# Antibody Fv designs against a Bacillaceae four helix bundle protein

The binder, an antibody Fv, covered the C-terminal end of a four helix bundle protein from Bacillaceae and the neighbouring helical surface. All structures and binding effects here were computed and would need experiments to confirm them.

Target sequence: MSVKEQYDRGMQEVRAFLKTETTWQDLTIEEFSEYSSLFKSLLLLSELVMREGVYPEEYLKEKLQLIYRSIKRLLF

Starting design: VH: QVQLVQSGAEVKKPGSSVKVSCKSSGGIFRNLIISWVRQAPGQGLDWMGGIYPGLNVTAYAQKFQGRVTISADIFSNTAYMELNSLTSEDTAVYFCARLVRDGNNRYFDVWGQGTTVTVSS VL: QSALTQPPAVSGTPGQRVTISCSGSDSNIGRYGVNWYQQFPGTAPKLLIYSNNKRPSVVPDRFSGSKSGTSASLAISGLQSEDEAEYYCAARESSEIGQVFGGGTQLTVL

Structure prediction before any mutation:
Amino acid sequence: MSVKEQYDRGMQEVRAFLKTETTWQDLTIEEFSEYSSLFKSLLLLSELVMREGVYPEEYLKEKLQLIYRSIKRLLF
Amino acid sequence: QVQLVQSGAEVKKPGSSVKVSCKSSGGIFRNLIISWVRQAPGQGLDWMGGIYPGLNVTAYAQKFQGRVTISADIFSNTAYMELNSLTSEDTAVYFCARLVRDGNNRYFDVWGQGTTVTVSS
Amino acid sequence: QSALTQPPAVSGTPGQRVTISCSGSDSNIGRYGVNWYQQFPGTAPKLLIYSNNKRPSVVPDRFSGSKSGTSASLAISGLQSEDEAEYYCAARESSEIGQVFGGGTQLTVL
């Protein structure tokens, strides 16, 4: 699977996670670990897709903000 | 067992900045989530923001956005809070605290001893 | 103004049961757990109750918490003179990142 495909799939997970922000849902230790790992790998994938020139820089900056919003909600 | 020890009291003039440190021990620093909470004299508690050093991710309360900078140094196990453009309304005790998760809840189980910052002419 | 509303003061006599209320909204208490902190003068807050009704092992079982809808309550049974302190409720806020605190309740033991 290409770096672009991995990135796009990961961004779908970020959007899904943000959509559930209004729901009452307890995260298990396993779920917290899985989301933490996903968002961490997406920060790395963001750099890789930038180096490959797959997306415009402004697009990647916008999506990076979504990744950080997910991380902030997971943490704080 | 995590402990948080803060830097000493500070006296500042209006318009200046203050940087408070919060050194942790007894845990893995990059895994801690550290928040800053202040308390003006005779007033309640006010969440300012926090940091997760493992990803260098910060968050700030809207009230303090643009005036506060929170950072961490993983080599010294120390978090920092810097507040700029001080006024007398910033006179307060500033606490660091460890944020802990329980489901969708977040709470502070370990607190630093507090740092008194006095802003006067 | 605090996002969570607490009475500014409550009082009781030794042995009595007292309660401290905390009123919030759908964006905080209605959605997330409620935490309670105890603070003695000149000291840092100390965790007393977390996630509505959970108690750290070092906290006596005469402290208890509950939540219903957008309101929460801290109960102290067998009131003792050393319980005289300021008590704060807190919760996550969904409308902006972070946590909100109540204005605090001074408990006086008569």

Binder residues are marked heavy or light and numbered sequentially along each chain; all others belong to the target. Each trial was compared with the parent sequence, the best design up to then.

## Light S94N

Light S94N left predicted affinity as it was. Serine and asparagine at this CDR-L3 position both only grazed E21, suggesting that it contributed little. The edit was not kept.

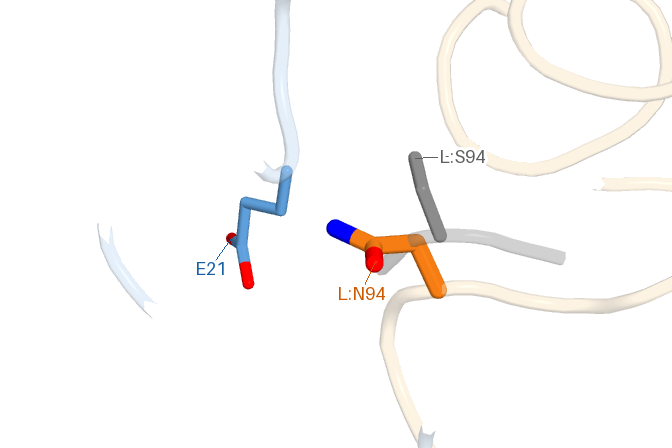
Light S94N beside E21, with the old side chain gray, the new one orange and the target blue. In every panel, a dashed line is a polar contact in that particular model; a bond that most other predictions lack is treated as absent in the text.

## Heavy L55G

The complex bearing heavy L55G was predicted to be about as tight as the parent's. The CDR-H2 leucine had packed against K40 and I71, whereas glycine made no lasting contact. The binder shifted, and new contacts, including heavy W47 against F76, may have compensated. Leucine stayed.

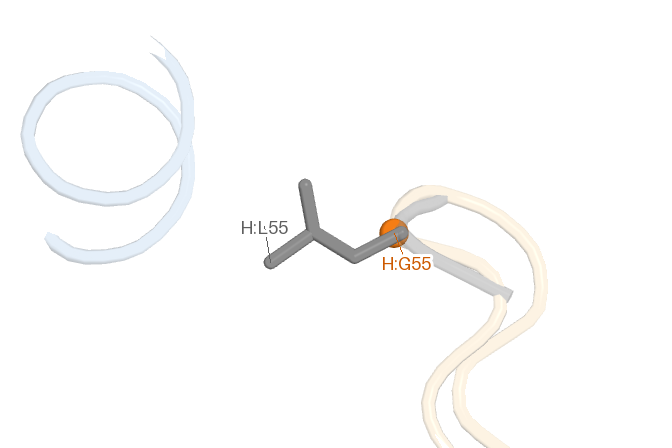
Heavy L55G, with the old binder overlaid on the new pose and no target residue close enough to draw.

## Heavy G103R and light Q99N

Together, heavy G103R and light Q99N moved predicted binding neither way. In CDR-H3, the glycine had only brushed D26 and L27; arginine hydrogen-bonded to the D26 backbone and lay against D26 and E31. Light position 99 had no stable contact before or after. The pose shifted and heavy R101 traded its L27 backbone bond for a salt bridge with E21, so gains and losses may have cancelled. Neither edit was kept.

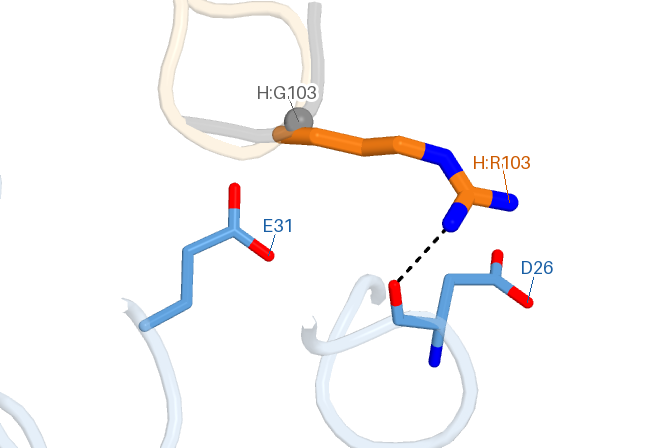
Heavy G103R with D26 and E31, the old binder overlaid on the new pose.

## Heavy L99K

With heavy L99K, predicted binding went down. The CDR-H3 leucine had packed against F76. Lysine did too and added a backbone hydrogen bond, but the bonds from heavy R106 to L75 and light R92 to F76 disappeared. A further positive charge probably disturbed these arginines, and leucine was retained.

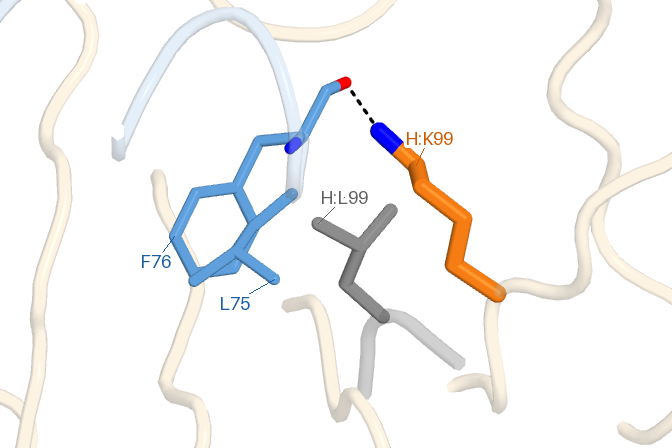
Heavy L99K beside L75 and F76.

## Heavy G103R and heavy N104G

Heavy G103R with heavy N104G was a predicted improvement. Both original residues had only skimmed the loop around D26. Heavy R103 now packed against D26, bonded to its backbone and formed a salt bridge with it, while the heavy G104 backbone bonded to E31. The pose shifted, bringing heavy Y52 onto F17 and heavy R101 to T20.

Arginine suited this acidic patch, and glycine may have let the loop settle there, though neither edit was tested alone. Both entered the parent sequence.

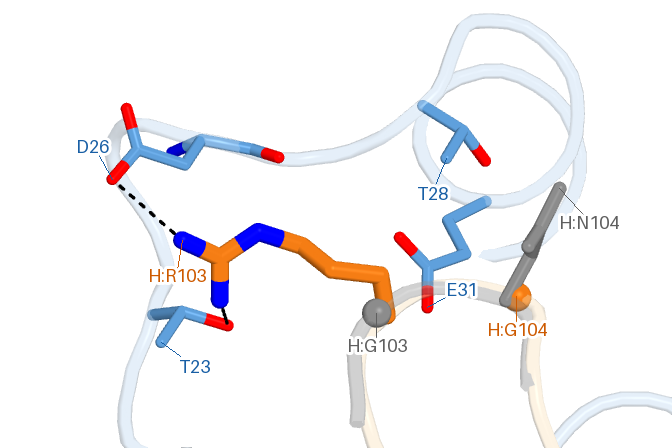
Heavy G103R and N104G with T23, D26, T28 and E31, the old binder overlaid on the new pose.

## Heavy R101Y

The heavy R101Y variant underperformed the parent sequence in predicted binding. The arginine had packed against F17 and L75, hydrogen-bonded to T20 and formed a salt bridge with E21. Tyrosine lay against F32 instead, in a shifted pose. Losing the charge pairing probably mattered, and the edit was dropped.

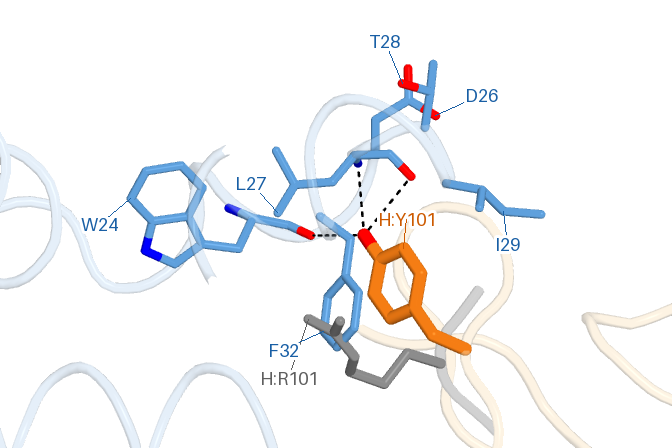
Heavy R101Y with W24, D26, L27, T28, I29 and F32, the old binder overlaid on the new pose.

## Heavy G50D

Heavy G50D weakened predicted affinity. The CDR-H2 glycine had scarcely reached F76, while aspartate pressed against it, and light R92 lost its bond to that residue's backbone. A carboxylate was probably a poor neighbour for an aromatic residue at the target's acidic C-terminus. Glycine stayed.

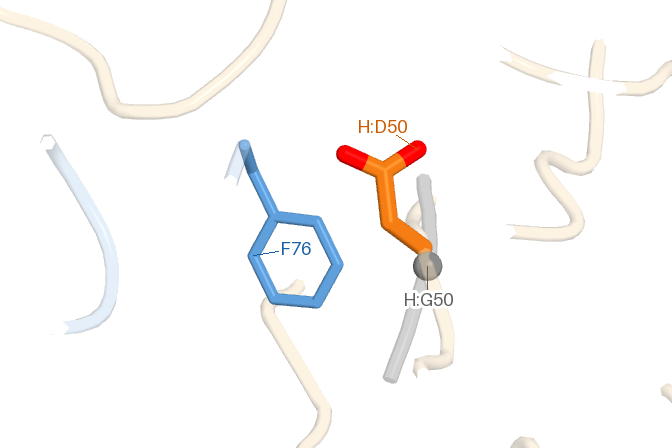
Heavy G50D beside F76.

## Heavy R106Y

The complex with heavy R106Y was predicted to be looser than the parent's. This CDR-H3 arginine had bonded to the backbones of L74 and L75. Tyrosine kept the L74 bond and packed against L74 and F76, but light R92 let go of F76. Arginine probably served the exposed carbonyls at the helix end better, and it was retained.

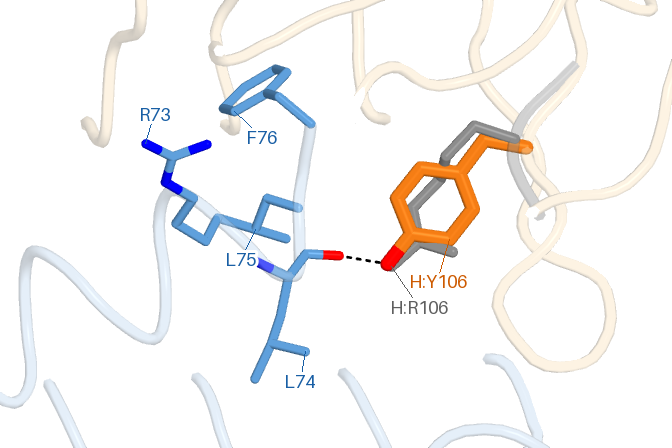
Heavy R106Y with R73, L74, L75 and F76, the old binder overlaid on the new pose.

## Heavy G54N

Heavy G54N pushed predicted binding neither up nor down. The CDR-H2 glycine had grazed E13; asparagine hydrogen-bonded to S36 and K40. The binder moved, and heavy Y52 left F17 for I29 and F32, apparently exchanging one set of contacts for a comparable one. The parent sequence was unchanged.

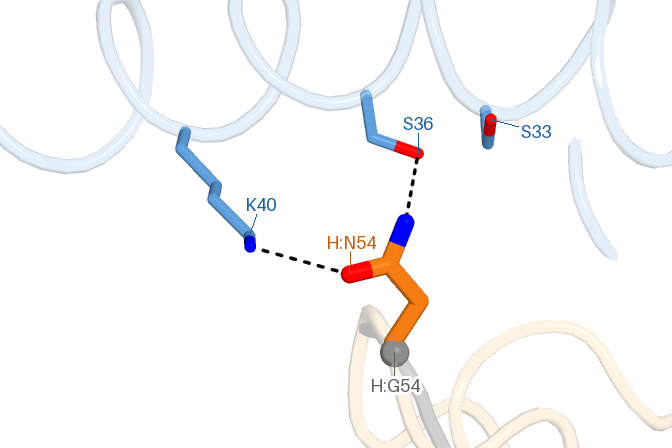
Heavy G54N with S33, S36 and K40, the old binder overlaid on the new pose.

## Heavy G104A

Predicted binding fell with heavy G104A. Alanine preserved the backbone bond to E31, although heavy R101 lost its bond to T20. The local contacts did not explain the decline; the methyl group may have restricted the loop's shape. Glycine was kept.

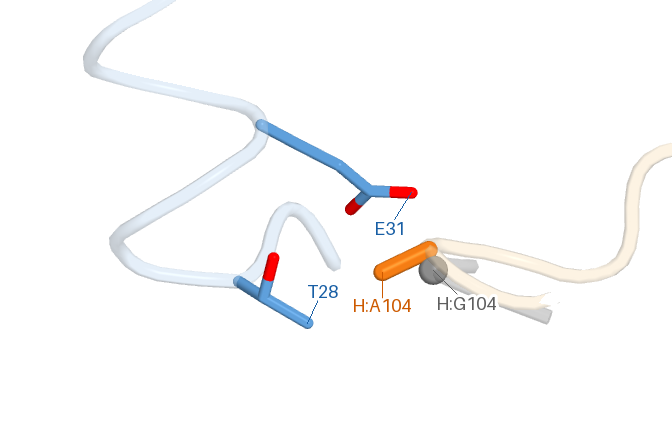
Heavy G104A beside T28 and E31.

## Heavy R106M

Heavy R106M was a predicted setback. Methionine packed against L75 and F76 but could not supply arginine's hydrogen bonds to the L74 and L75 backbones. As with tyrosine, the bonds from heavy R101 to T20 and light R92 to F76 also went, suggesting that heavy R106 supported a wider polar network. The edit was discarded.

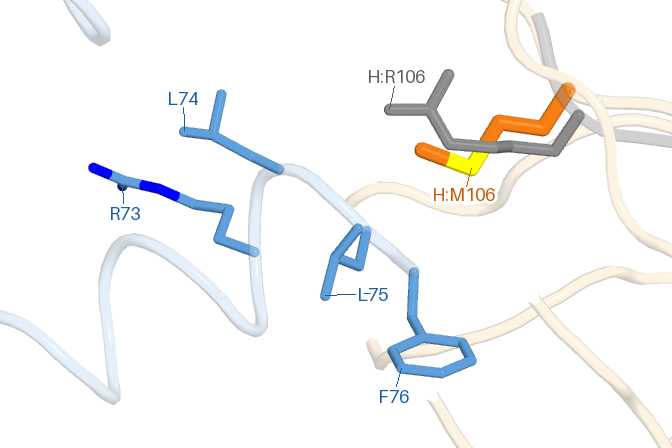
Heavy R106M with R73, L74, L75 and F76.

## Light S95K

The light S95K variant outperformed the parent sequence in predicted binding. Neither residue at this CDR-L3 position held a stable target contact, so the contacts offered no explanation. Longer-range attraction to the target's acidic residues was one possibility. The edit was carried forward.

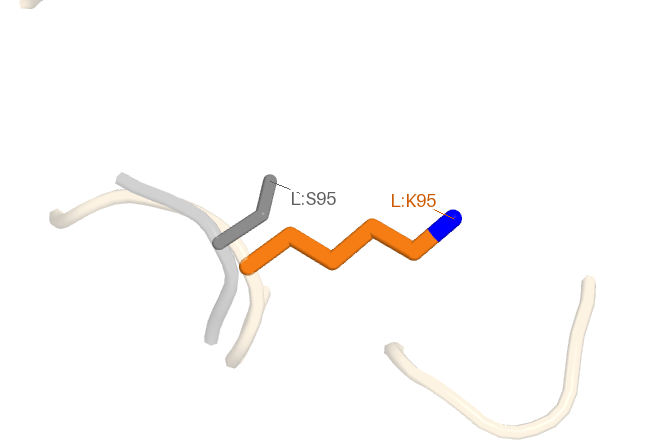
Light S95K, with no target residue close enough to draw.

## Heavy R101N and light I97R

Heavy R101N with light I97R sharply weakened predicted affinity. Heavy R101 had engaged T20, E21 and L75, and light I97 had packed against K72 and F76. The variant could not be placed reliably on the target, so its contacts were unknown. Asparagine lacked arginine's reach and charge, and an arginine near K72 risked repulsion, but the effects could not be separated. Both edits were dropped.

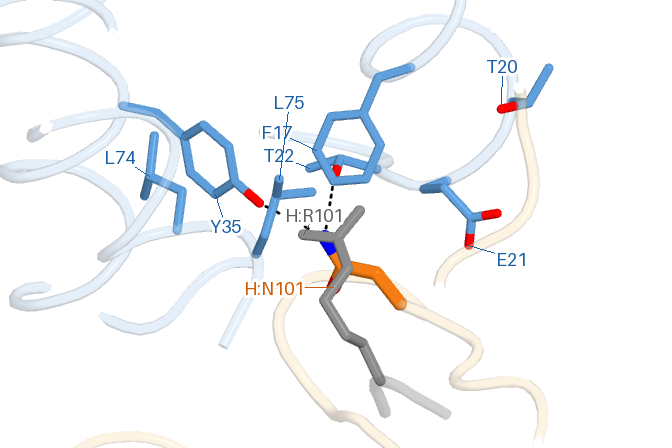
Heavy R101N with F17, T20, E21, T22, Y35, L74 and L75.

## Heavy N31L

The complex bearing heavy N31L was predicted to be tighter than the parent's. The CDR-H1 asparagine had hardly reached A16, whereas leucine packed against it. A nonpolar side chain probably covered this small hydrophobic spot better. The edit joined the parent sequence.

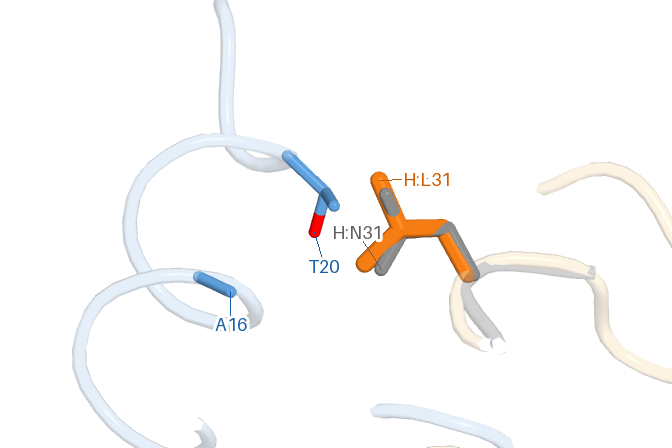
Heavy N31L beside A16 and T20.

## Heavy R101Y on the updated parent sequence

Here, heavy R101Y pushed predicted binding far downward. Arginine had bonded to T20 and the L74 backbone, paired with E21 and packed against L75; tyrosine merely rested on T22. Light Y32 also lost its hold on E30. As before, the ring seemed unable to replace a long, charged hydrogen-bond donor, and arginine was retained.

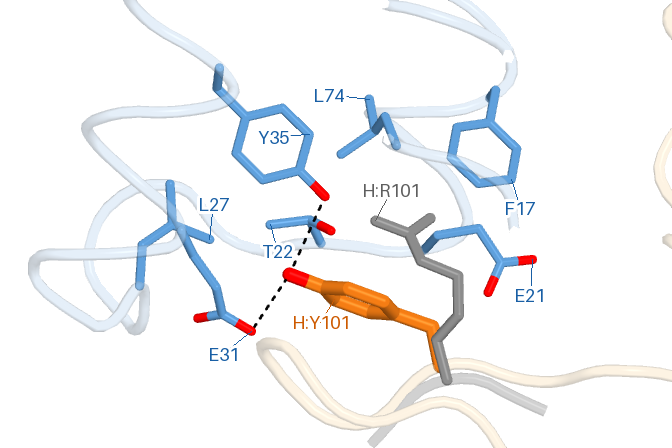
Heavy R101Y with F17, E21, T22, L27, E31, Y35 and L74.

## Final design and target preferences

The best design carried heavy N31L, G103R and N104G with light S95K. It was predicted to bind far better than the start, with a confidently modelled interface.

Final sequence: VH: QVQLVQSGAEVKKPGSSVKVSCKSSGGIFRLLIISWVRQAPGQGLDWMGGIYPGLNVTAYAQKFQGRVTISADIFSNTAYMELNSLTSEDTAVYFCARLVRDRGNRYFDVWGQGTTVTVSS VL: QSALTQPPAVSGTPGQRVTISCSGSDSNIGRYGVNWYQQFPGTAPKLLIYSNNKRPSVVPDRFSGSKSGTSASLAISGLQSEDEAEYYCAARESKEIGQVFGGGTQLTVL

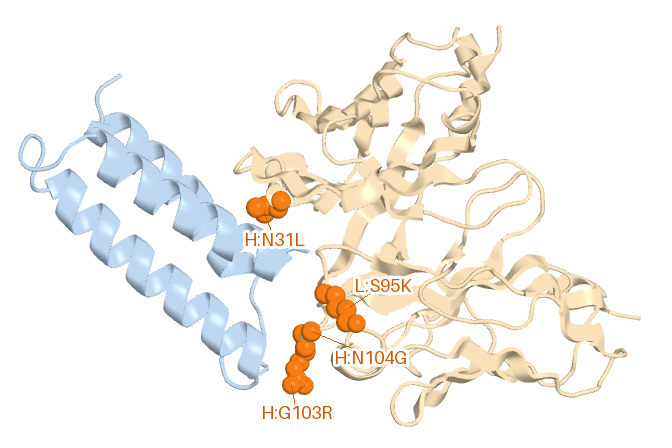
The final complex, with the target pale blue, the binder pale orange and side chains differing from the start as orange spheres.

The predictions favored a largely nonpolar seat for L75 and F76, provided by heavy I33, Y52, V57, A59 and L99 and light I97. Arginines at heavy 106 and light 92 bonded to the backbone of the target's last residues. On the acidic side, the favored arrangement was heavy R101 reaching T20 and E21, and heavy R103 pairing with D26 next to a glycine at heavy 104. Leucine at heavy 31 suited A16, and lysine at light 95 helped for unclear reasons.

The changes to avoid, by these predictions, were replacing heavy R101 or R106, putting a charge beside F76 at heavy 50 or 99, and enlarging heavy G104. Extra hydrogen bonds or packing did not reliably help when existing contacts were lost in exchange.